Binder design against a Rhodothermus thioredoxin-like protein

The target is a thiol-disulfide isomerase or thioredoxin from Rhodothermus, possibly one domain of it.

Target sequence: MKYAIVTGLLLLTWPAQAQLPLADRPMPSVDGRQVTLAQLRGAHGLVLIFWSNRCPWVDRYEARVQELARTYEARGITFVLVNANDPNSSPRESLAASQQRAQQRDYAMPYLIDEGAALARALGASRMPEAFVFDAQGRLVYRGAIDDSPGDAANAQQVYLRTALEALLQGTLPETTRTGAFGCLIRFPQDGR

Starting minibinder: GRRRRERLRYRAASGEVYDVTFERLDDGRVRLRFEPDFDMTVDEEAARYLDPPLRRAFRRLVR

Structure prediction before any mutation:
Amino acid sequence: MKYAIVTGLLLLTWPAQAQLPLADRPMPSVDGRQVTLAQLRGAHGLVLIFWSNRCPWVDRYEARVQELARTYEARGITFVLVNANDPNSSPRESLAASQQRAQQRDYAMPYLIDEGAALARALGASRMPEAFVFDAQGRLVYRGAIDDSPGDAANAQQVYLRTALEALLQGTLPETTRTGAFGCLIRFPQDGR
Amino acid sequence: GRRRRERLRYRAASGEVYDVTFERLDDGRVRLRFEPDFDMTVDEEAARYLDPPLRRAFRRLVR
């Protein structure tokens, strides 16, 4: 008598998640090159953080973001800063101004210009800083605040972005996949003003 | 309307100085304008994240 043991394939599927938009679109980098998000994506994922050269809340988060970037770059997750602000209404948000800030602040990660705010619009981004975490397949696994203490890192009790990155490295979703970001509004291009 | 406005000179942690205007909106949120660069909208819950000078100005507006 023969047993036929059928081993069922247990497929672990994630809920449907947004894909990284515009991944093959060239974007100006502060280093003078044109790069794509697909080229920059790390072996384990990609973090986009909407950014500003002038927003006080970006200033408050800058050191924390740089520390996270240095920590997780070594673990195969690329951080990318994205300036989506209209330089016509905010000249200090231009490519040249962004390059100057990256040099002055010794940014450890790429800083890209989202011309026309196309990436911000596709993601529904509205605030700075606002983080978007994508896995190695380009699926969105977290969006929102960096942590729950914009004003002072020492008071952070929920480190949303770090928690999402640890879950990503474990191949799981974080318990919190979306939070409200606190900060300045993106200066979208104005048509018809 | 019964809109109220506040204005202050705000020194950020970076050392940058902004002229900030506050405007109470019809829905109870407050718009902060950091001239000329940016604005933000803040409700009473999110106001706890503001630096103390900004939070004090916010509270004078909403009481």
């Amino acid at each position: 008598m023969k047993y036929a043991i059928v081993t069922g394939l247990l497929l672990l599927t994630w809920p449907a998640q947004a894909q990284l938009p515009l991944a093959d679109r060239p974007m100006p980098s502060v280093d003078g090159r044109q790069v794509t998000l697909a080229q920059l994506r790390g072996a384990h994922g990609l973090v986009l953080i909407f950014w500003s050269n002038r927003c006080p809340w970006v200033d408050r988060y800058e050191a924390r973001v740089q520390e996270l970037a240095r920590t997780y770059e070594a673990r195969g997750i690329t951080f990318v800063l994205v300036n989506a602000n209209d330089p016509n209404s905010s000249p200090r948000e231009s490519l040249a101004a962004s390059q100057q800030r990256a040099q002055q602040r010794d940014y450890a990660m790429p800083y890209l210009i989202d011309e026309g705010a196309a990436l911000a619009r596709a993601l529904g981004a509205s605030r700075m800083p606002e983080a978007f975490v994508f896995d190695a397949q380009g699926r969105l696994v977290y969006r929102g605040a960096i942590d729950d203490s914009p004003g002072d890192a020492a008071n952070a009790q929920q480190v949303y972005l770090r928690t999402a990155l640890e879950a990503l490295l474990q191949g799981t979703l974080p318990e919190t996949t979306r939070t409200g970001a606190f900060g300045c509004l993106i200066r979208f291009p104005q048509d018809g003003r | 309307g019964r809109r109220r406005r506040e204005r202050l000179r705000y020194r950020a942690a970076s050392g940058e100085v902004y002229d900030v205007t506050f405007e109470r909106l019809d829905d109870g949120r407050v718009r902060l304008r950091f001239e000329p660069d940016f604005d933000m909208t803040v409700d009473e819950e999110a106001a706890r994240y503001l630096d103390p000078p900004l939070r004090r100005a916010f509270r004078r507006l909403v009481r």

Every structure and binding effect here is a model's prediction, presumably a reasonable guess but never a measurement.

Variant 1. Alanine in place of the binder's Met40, in strand 4, and proline in place of loop residue Asp51 are strongly disfavored by the calculation. Met40 rests against the target's Trp57, Phe182 and Gly183, while Asp51 forms a salt bridge with its Arg60. Alanine offers little nonpolar surface and proline no charge, so either could be responsible, but the variant cannot be placed reliably enough to tell. The starting design remains the incumbent.

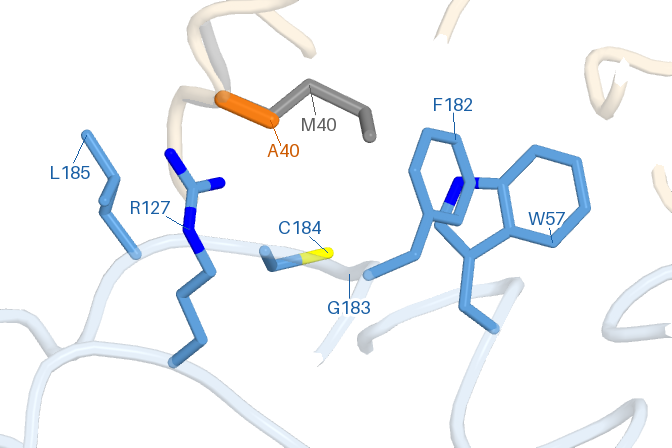
Alanine in place of Met40, laid onto the earlier pose near target Trp57, Phe182 and Gly183, with the old side chain gray, the new one orange and target residues blue. Throughout, dashed lines are the polar contacts of just the one model drawn; the text counts only contacts that most of the models share.

Variant 2. With tyrosine in place of Leu54, in helix 2, the binder is predicted to bind much more weakly. Both side chains touch the target's Trp57. Elsewhere, binder Tyr10 gains a hydrogen bond to target Arg60, but Tyr18 and Pro36 lose theirs to target Arg54 and Arg187. The bulkier ring may shift the whole binder, and leucine stays.

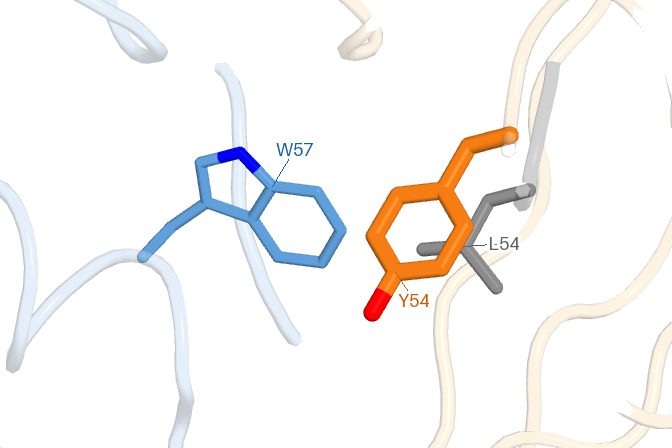
Tyrosine in place of Leu54, with target Trp57.

Variant 3. Valine in place of Thr41, in strand 4, together with histidine in place of Tyr49, in helix 1, gives a better predicted binder. Threonine hydrogen-bonds to the target's Arg127, and valine, though lacking a hydroxyl, does so through its backbone. Histidine covers target Pro150 and Phe182 as tyrosine did, while binder Leu50 slips off Phe182. These contacts do not explain the gain, and neither swap can be credited alone. Both enter the new incumbent.

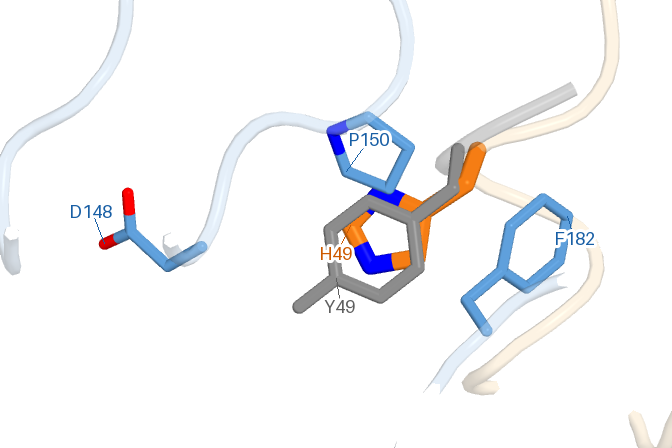
Histidine in place of Tyr49, with target Asp148, Pro150 and Phe182.

Variant 4. Asparagine in place of Asp37 and threonine in place of Asp51, both in loops, make a far poorer predicted binder. Asp37 pairs with the target's Arg54 and hydrogen-bonds through its backbone to Ser90, whereas asparagine bonds only to the backbone of Ser89. Threonine merely grazes target Arg60, the salt-bridge partner of Asp51. Removing negative charge opposite these arginines is a plausible cause, despite a new bridge from binder Asp39 to target Arg187. Both aspartates stay.

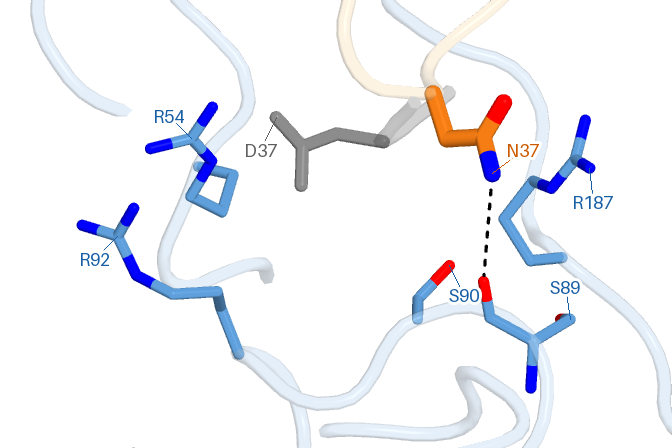
Asparagine in place of Asp37, with target Arg54, Ser89 and Ser90.

Variant 5. Phenylalanine in place of Tyr18, in strand 2, leaves predicted binding about the same. Without the hydroxyl, the hydrogen bond to the backbone of target Arg54 disappears, but the ring still lies against target Pro56. That bond therefore seems dispensable. The incumbent keeps its tyrosine.

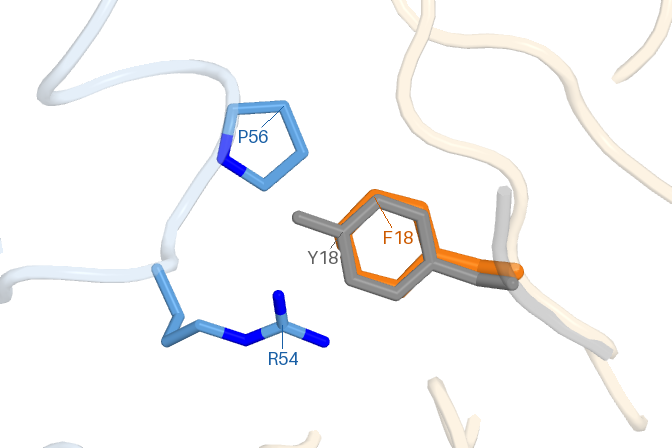
Phenylalanine in place of Tyr18, with target Arg54 and Pro56.

Variant 6. The calculation disfavors glutamate in place of Arg31 combined with tyrosine in place of Phe34, both in strand 3. Arg31 only brushes the target's Leu185, and glutamate makes no lasting contact. Phe34 sits against target Trp57, whereas tyrosine hydrogen-bonds to it and leans on Pro56, which binder Ala12 leaves. A hydroxyl may be a poor trade for nonpolar packing here, although the charge reversal could also matter. Neither swap is kept.

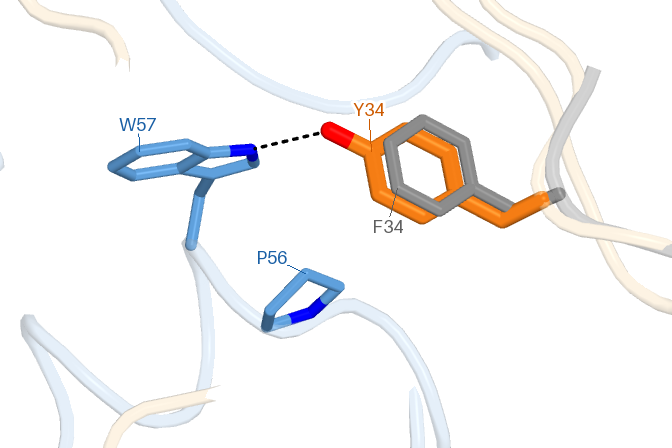
Tyrosine in place of Phe34, with target Pro56 and Trp57.

Variant 7. With isoleucine in place of Phe38, in strand 4, the design is predicted to bind more tightly. Phenylalanine touches the target's Arg54, Cys55, Pro56 and Cys184, while isoleucine keeps to Arg54 and Cys184. Binder Tyr10 and Phe34 now reach Pro56 instead of Ala12, and the backbone of Glu35 bonds to Arg54, though Pro36 and Asp37 lose backbone hydrogen bonds. The smaller, branched side chain, well suited to a strand, may let its neighbors settle more comfortably. This becomes the incumbent.

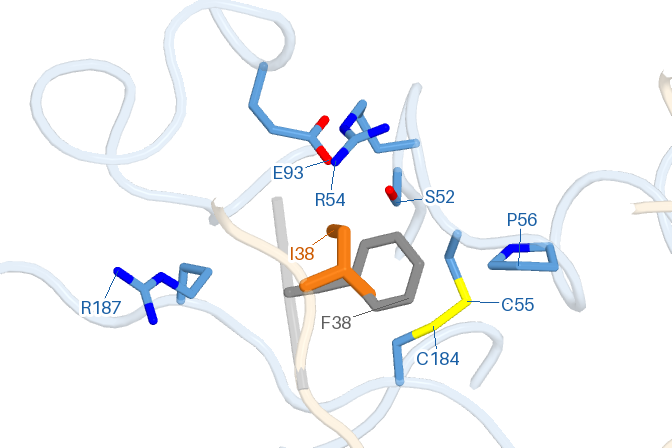
Isoleucine in place of Phe38, with target Arg54, Cys55, Pro56 and Cys184.

Variant 8. Glutamate in place of loop residue Asp37 yields a poorer predicted binder. The charge is unchanged, yet the salt bridge to target Arg54 and the packing against Arg54 and Ser90 vanish, leaving a backbone bond to Arg187. Binder Tyr10 and Glu35 also lose their new contacts. One extra methylene probably puts the carboxylate out of position, so aspartate is retained.

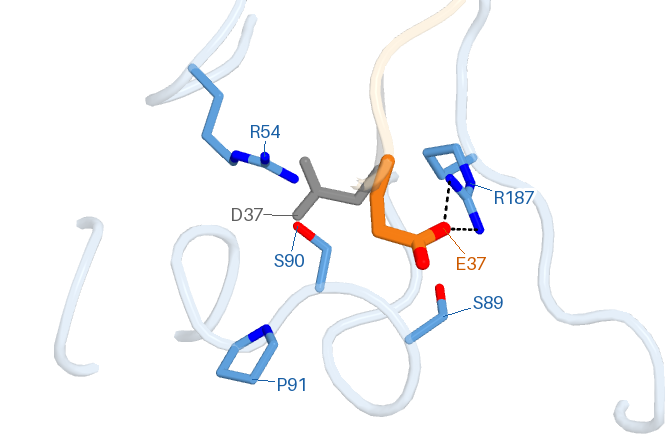
Glutamate in place of Asp37, with target Arg54, Ser90 and Arg187.

Variant 9. Glutamate in place of loop residue Ala13, with methionine in place of Phe22 in strand 2, makes no real difference to the prediction. Alanine scarcely reaches the target's Arg60, while glutamate lies along it and forms a salt bridge. Neither residue at position 22 engages the target consistently. The new ion pair may only just repay the cost of shedding water, and the incumbent stands.

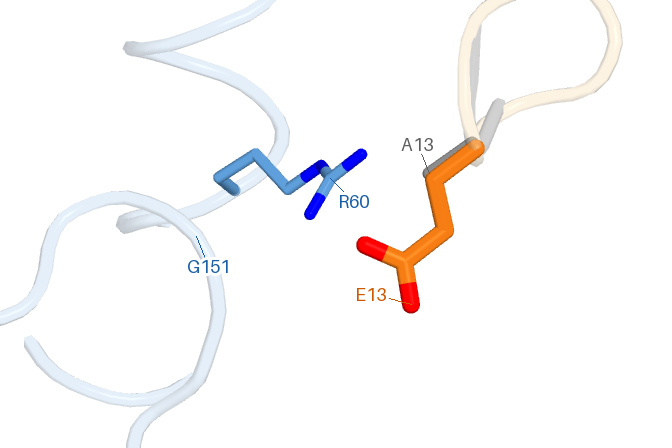
Glutamate in place of Ala13, with target Arg60 and Gly151.

Variant 10. Asparagine in place of Glu16 and glutamate in place of Tyr18, both in strand 2, are predicted to make the design bind more weakly. Asparagine gives up the salt bridges of Glu16 to target Arg54 and Arg92. The new glutamate pairs with Arg54, but target Pro56 loses contact with both position 18 and binder Tyr10. Since phenylalanine was tolerated, losing the ring is a reasonable suspect, though the swaps are not separated. Both are dropped.

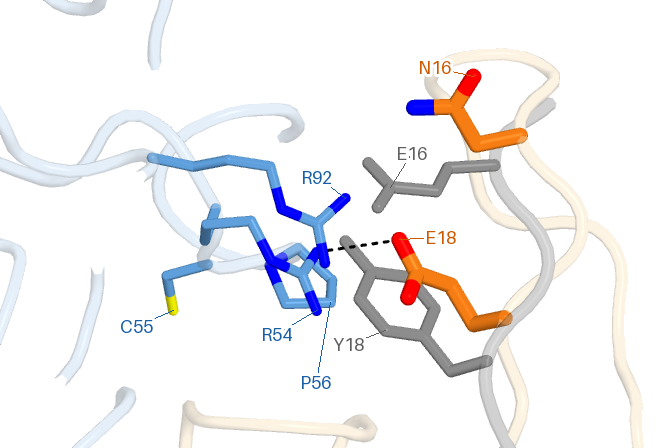
Glutamate in place of Tyr18 and asparagine in place of Glu16, with target Arg54, Pro56 and Arg92.

Variant 11. Leucine in place of His49, in helix 1, is neither favored nor disfavored by the calculation. It covers the target's Pro150 and Phe182 just as histidine and tyrosine do, which suggests that this patch needs a fairly large side chain but not necessarily a ring. Histidine remains.

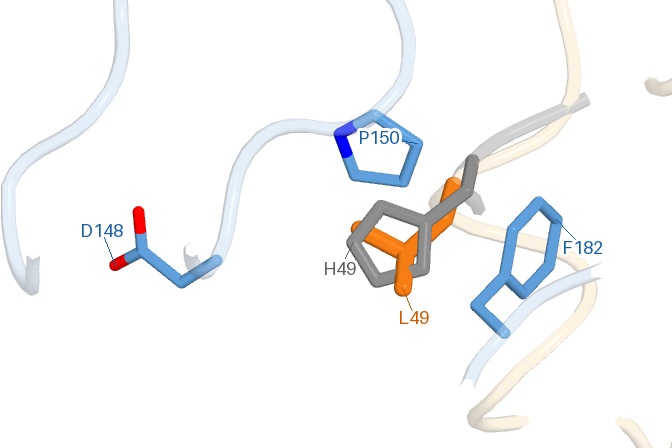
Leucine in place of His49, with target Asp148, Pro150 and Phe182.

Variant 12. Arginine in place of Glu35, in strand 3, plus tyrosine in place of loop residue Leu50, gives a much poorer predicted binder. In the incumbent, the backbone of Glu35 bonds to target Arg54 and Leu50 nestles against target Trp57. The variant has no trustworthy docked structure. Positive charge near Arg54 or crowding at Trp57 could each be to blame, and neither swap is adopted.

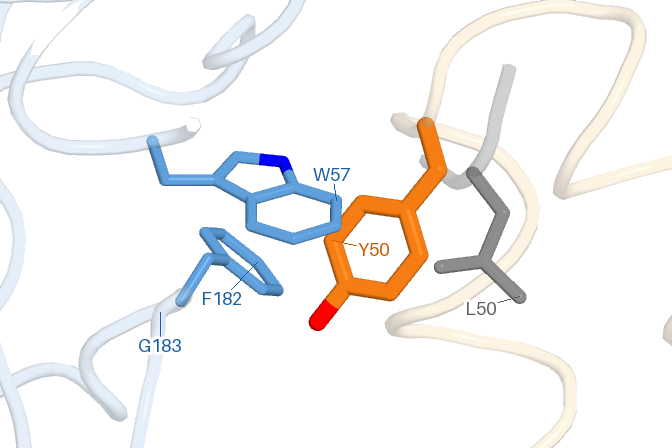
Tyrosine in place of Leu50, with target Trp57, Phe182 and Gly183.

Variant 13. With methionine in place of Asp39, in strand 4, predicted binding is essentially unchanged. The salt bridge to the target's Arg187 goes, while the backbone-to-backbone hydrogen bond with its Leu185 persists and binder Asp37 gains a bond to target Ser90. The main chain seems to do the work at position 39. The incumbent is unaltered.

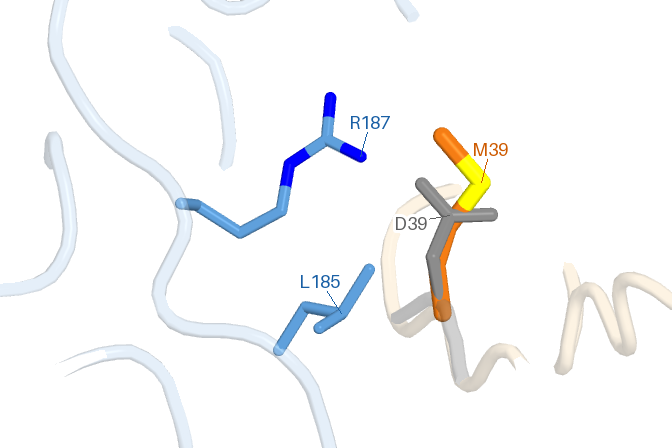
Methionine in place of Asp39, with target Leu185 and Arg187.

Variant 14. Alanine in place of loop residue Ser14 and asparagine in place of Asp39 produce a comparable predicted binder. Alanine makes fuller contact with the target's Asp59 than serine does. Asparagine, like methionine, forfeits the bridge to target Arg187 and preserves the backbone bond to Leu185, again suggesting that this charge is optional. Neither swap is carried forward.

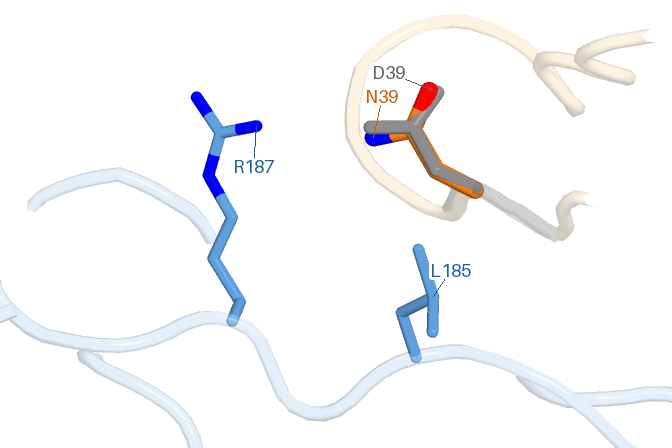
Asparagine in place of Asp39, with target Leu185 and Arg187.

Variant 15. Tryptophan in place of Tyr10, in strand 1, and valine in place of Arg29, in strand 3, are favored by the calculation. Tyrosine touches target Pro56, and the broader indole spans both Pro56 and Trp57. Binder Asp37 gains a bond to target Ser90, while Glu16 loses its salt bridges and Tyr18 its hydrogen bond. Added nonpolar contact is the likelier explanation, as position 29 has no regular target partner, but valine could help by steadying its strand. Both swaps join the incumbent.

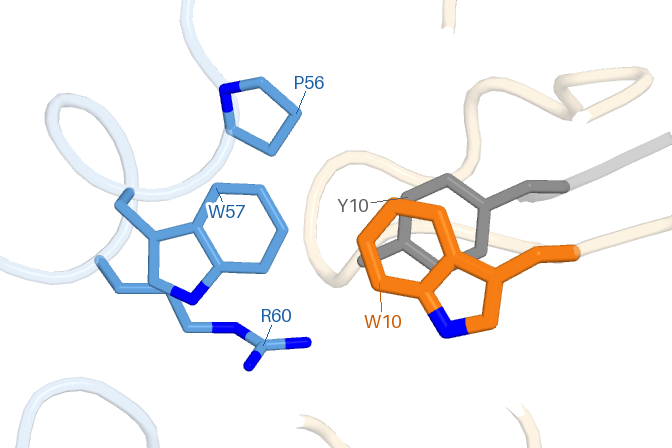
Tryptophan in place of Tyr10, with target Pro56, Trp57 and Arg60.

Variant 16. Glutamine in place of Tyr18, in strand 2, with tyrosine in place of loop residue Pro36, is predicted to bind more weakly. Proline only skims the target's Arg187, and the new tyrosine lies against its Arg54 and Arg92. However, glutamine abandons target Pro56, binder Trp10 leaves target Trp57, and Asp37 loses its bond to Ser90. This again fits a preference for a ring at position 18, though losing proline's rigidity may contribute. The incumbent holds.

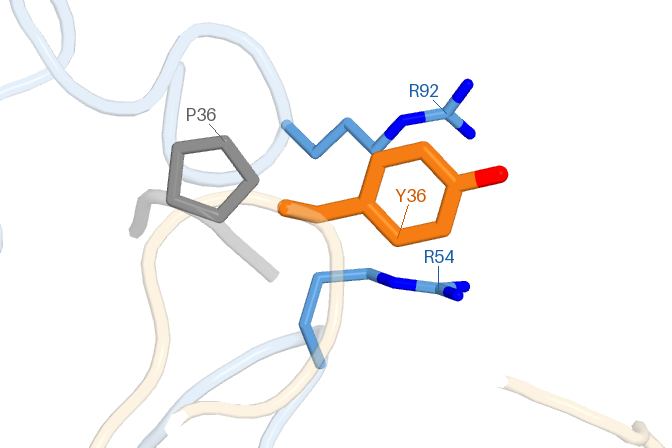
Tyrosine in place of Pro36, with the old binder laid onto the new pose, near target Arg54 and Arg92.

The best design overall is variant 15, carrying Trp10, Val29, Ile38, Val41 and His49. It is predicted to bind much more tightly than the start, with a confidently modelled interface.

Final sequence: GRRRRERLRWRAASGEVYDVTFERLDDGVVRLRFEPDIDMVVDEEAARHLDPPLRRAFRRLVR

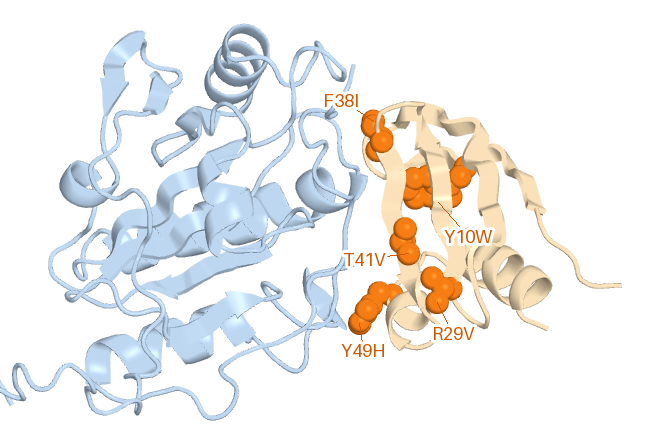
The final complex, with the target pale blue, the binder pale orange and side chains that differ from the start as orange spheres.

The predictions favor a binder that covers the target's Pro56, Trp57 and Phe182 with well-fitted, largely nonpolar side chains. Binder Trp10 and an aromatic ring at position 18 cover Pro56, while Trp10, Phe34, Met40 and Leu54 surround Trp57. Met40, Ala46, Leu50 and position 49, where histidine and leucine serve equally, meet Phe182. Against target Arg54, isoleucine is preferred to phenylalanine at position 38.

Among polar contacts, the predictions favor keeping the short aspartate at position 37, by target Ser90 and Arg54, and probably Asp51 opposite Arg60, although that residue is only ever changed alongside another. Positions 39 and 41 bond to target Leu185 and Arg127 through their backbones, and position 39 accepts varied side chains.

The calculation argues against tyrosine at binder position 54 and glutamate at 37. Paired swaps also suggest caution about shrinking Met40, removing the ring at 18, placing tyrosine at 34 or 50, or reversing the charge at 35. Extra salt bridges bring no evident predicted benefit, so close fit appears to matter more than matching every target arginine with an acid.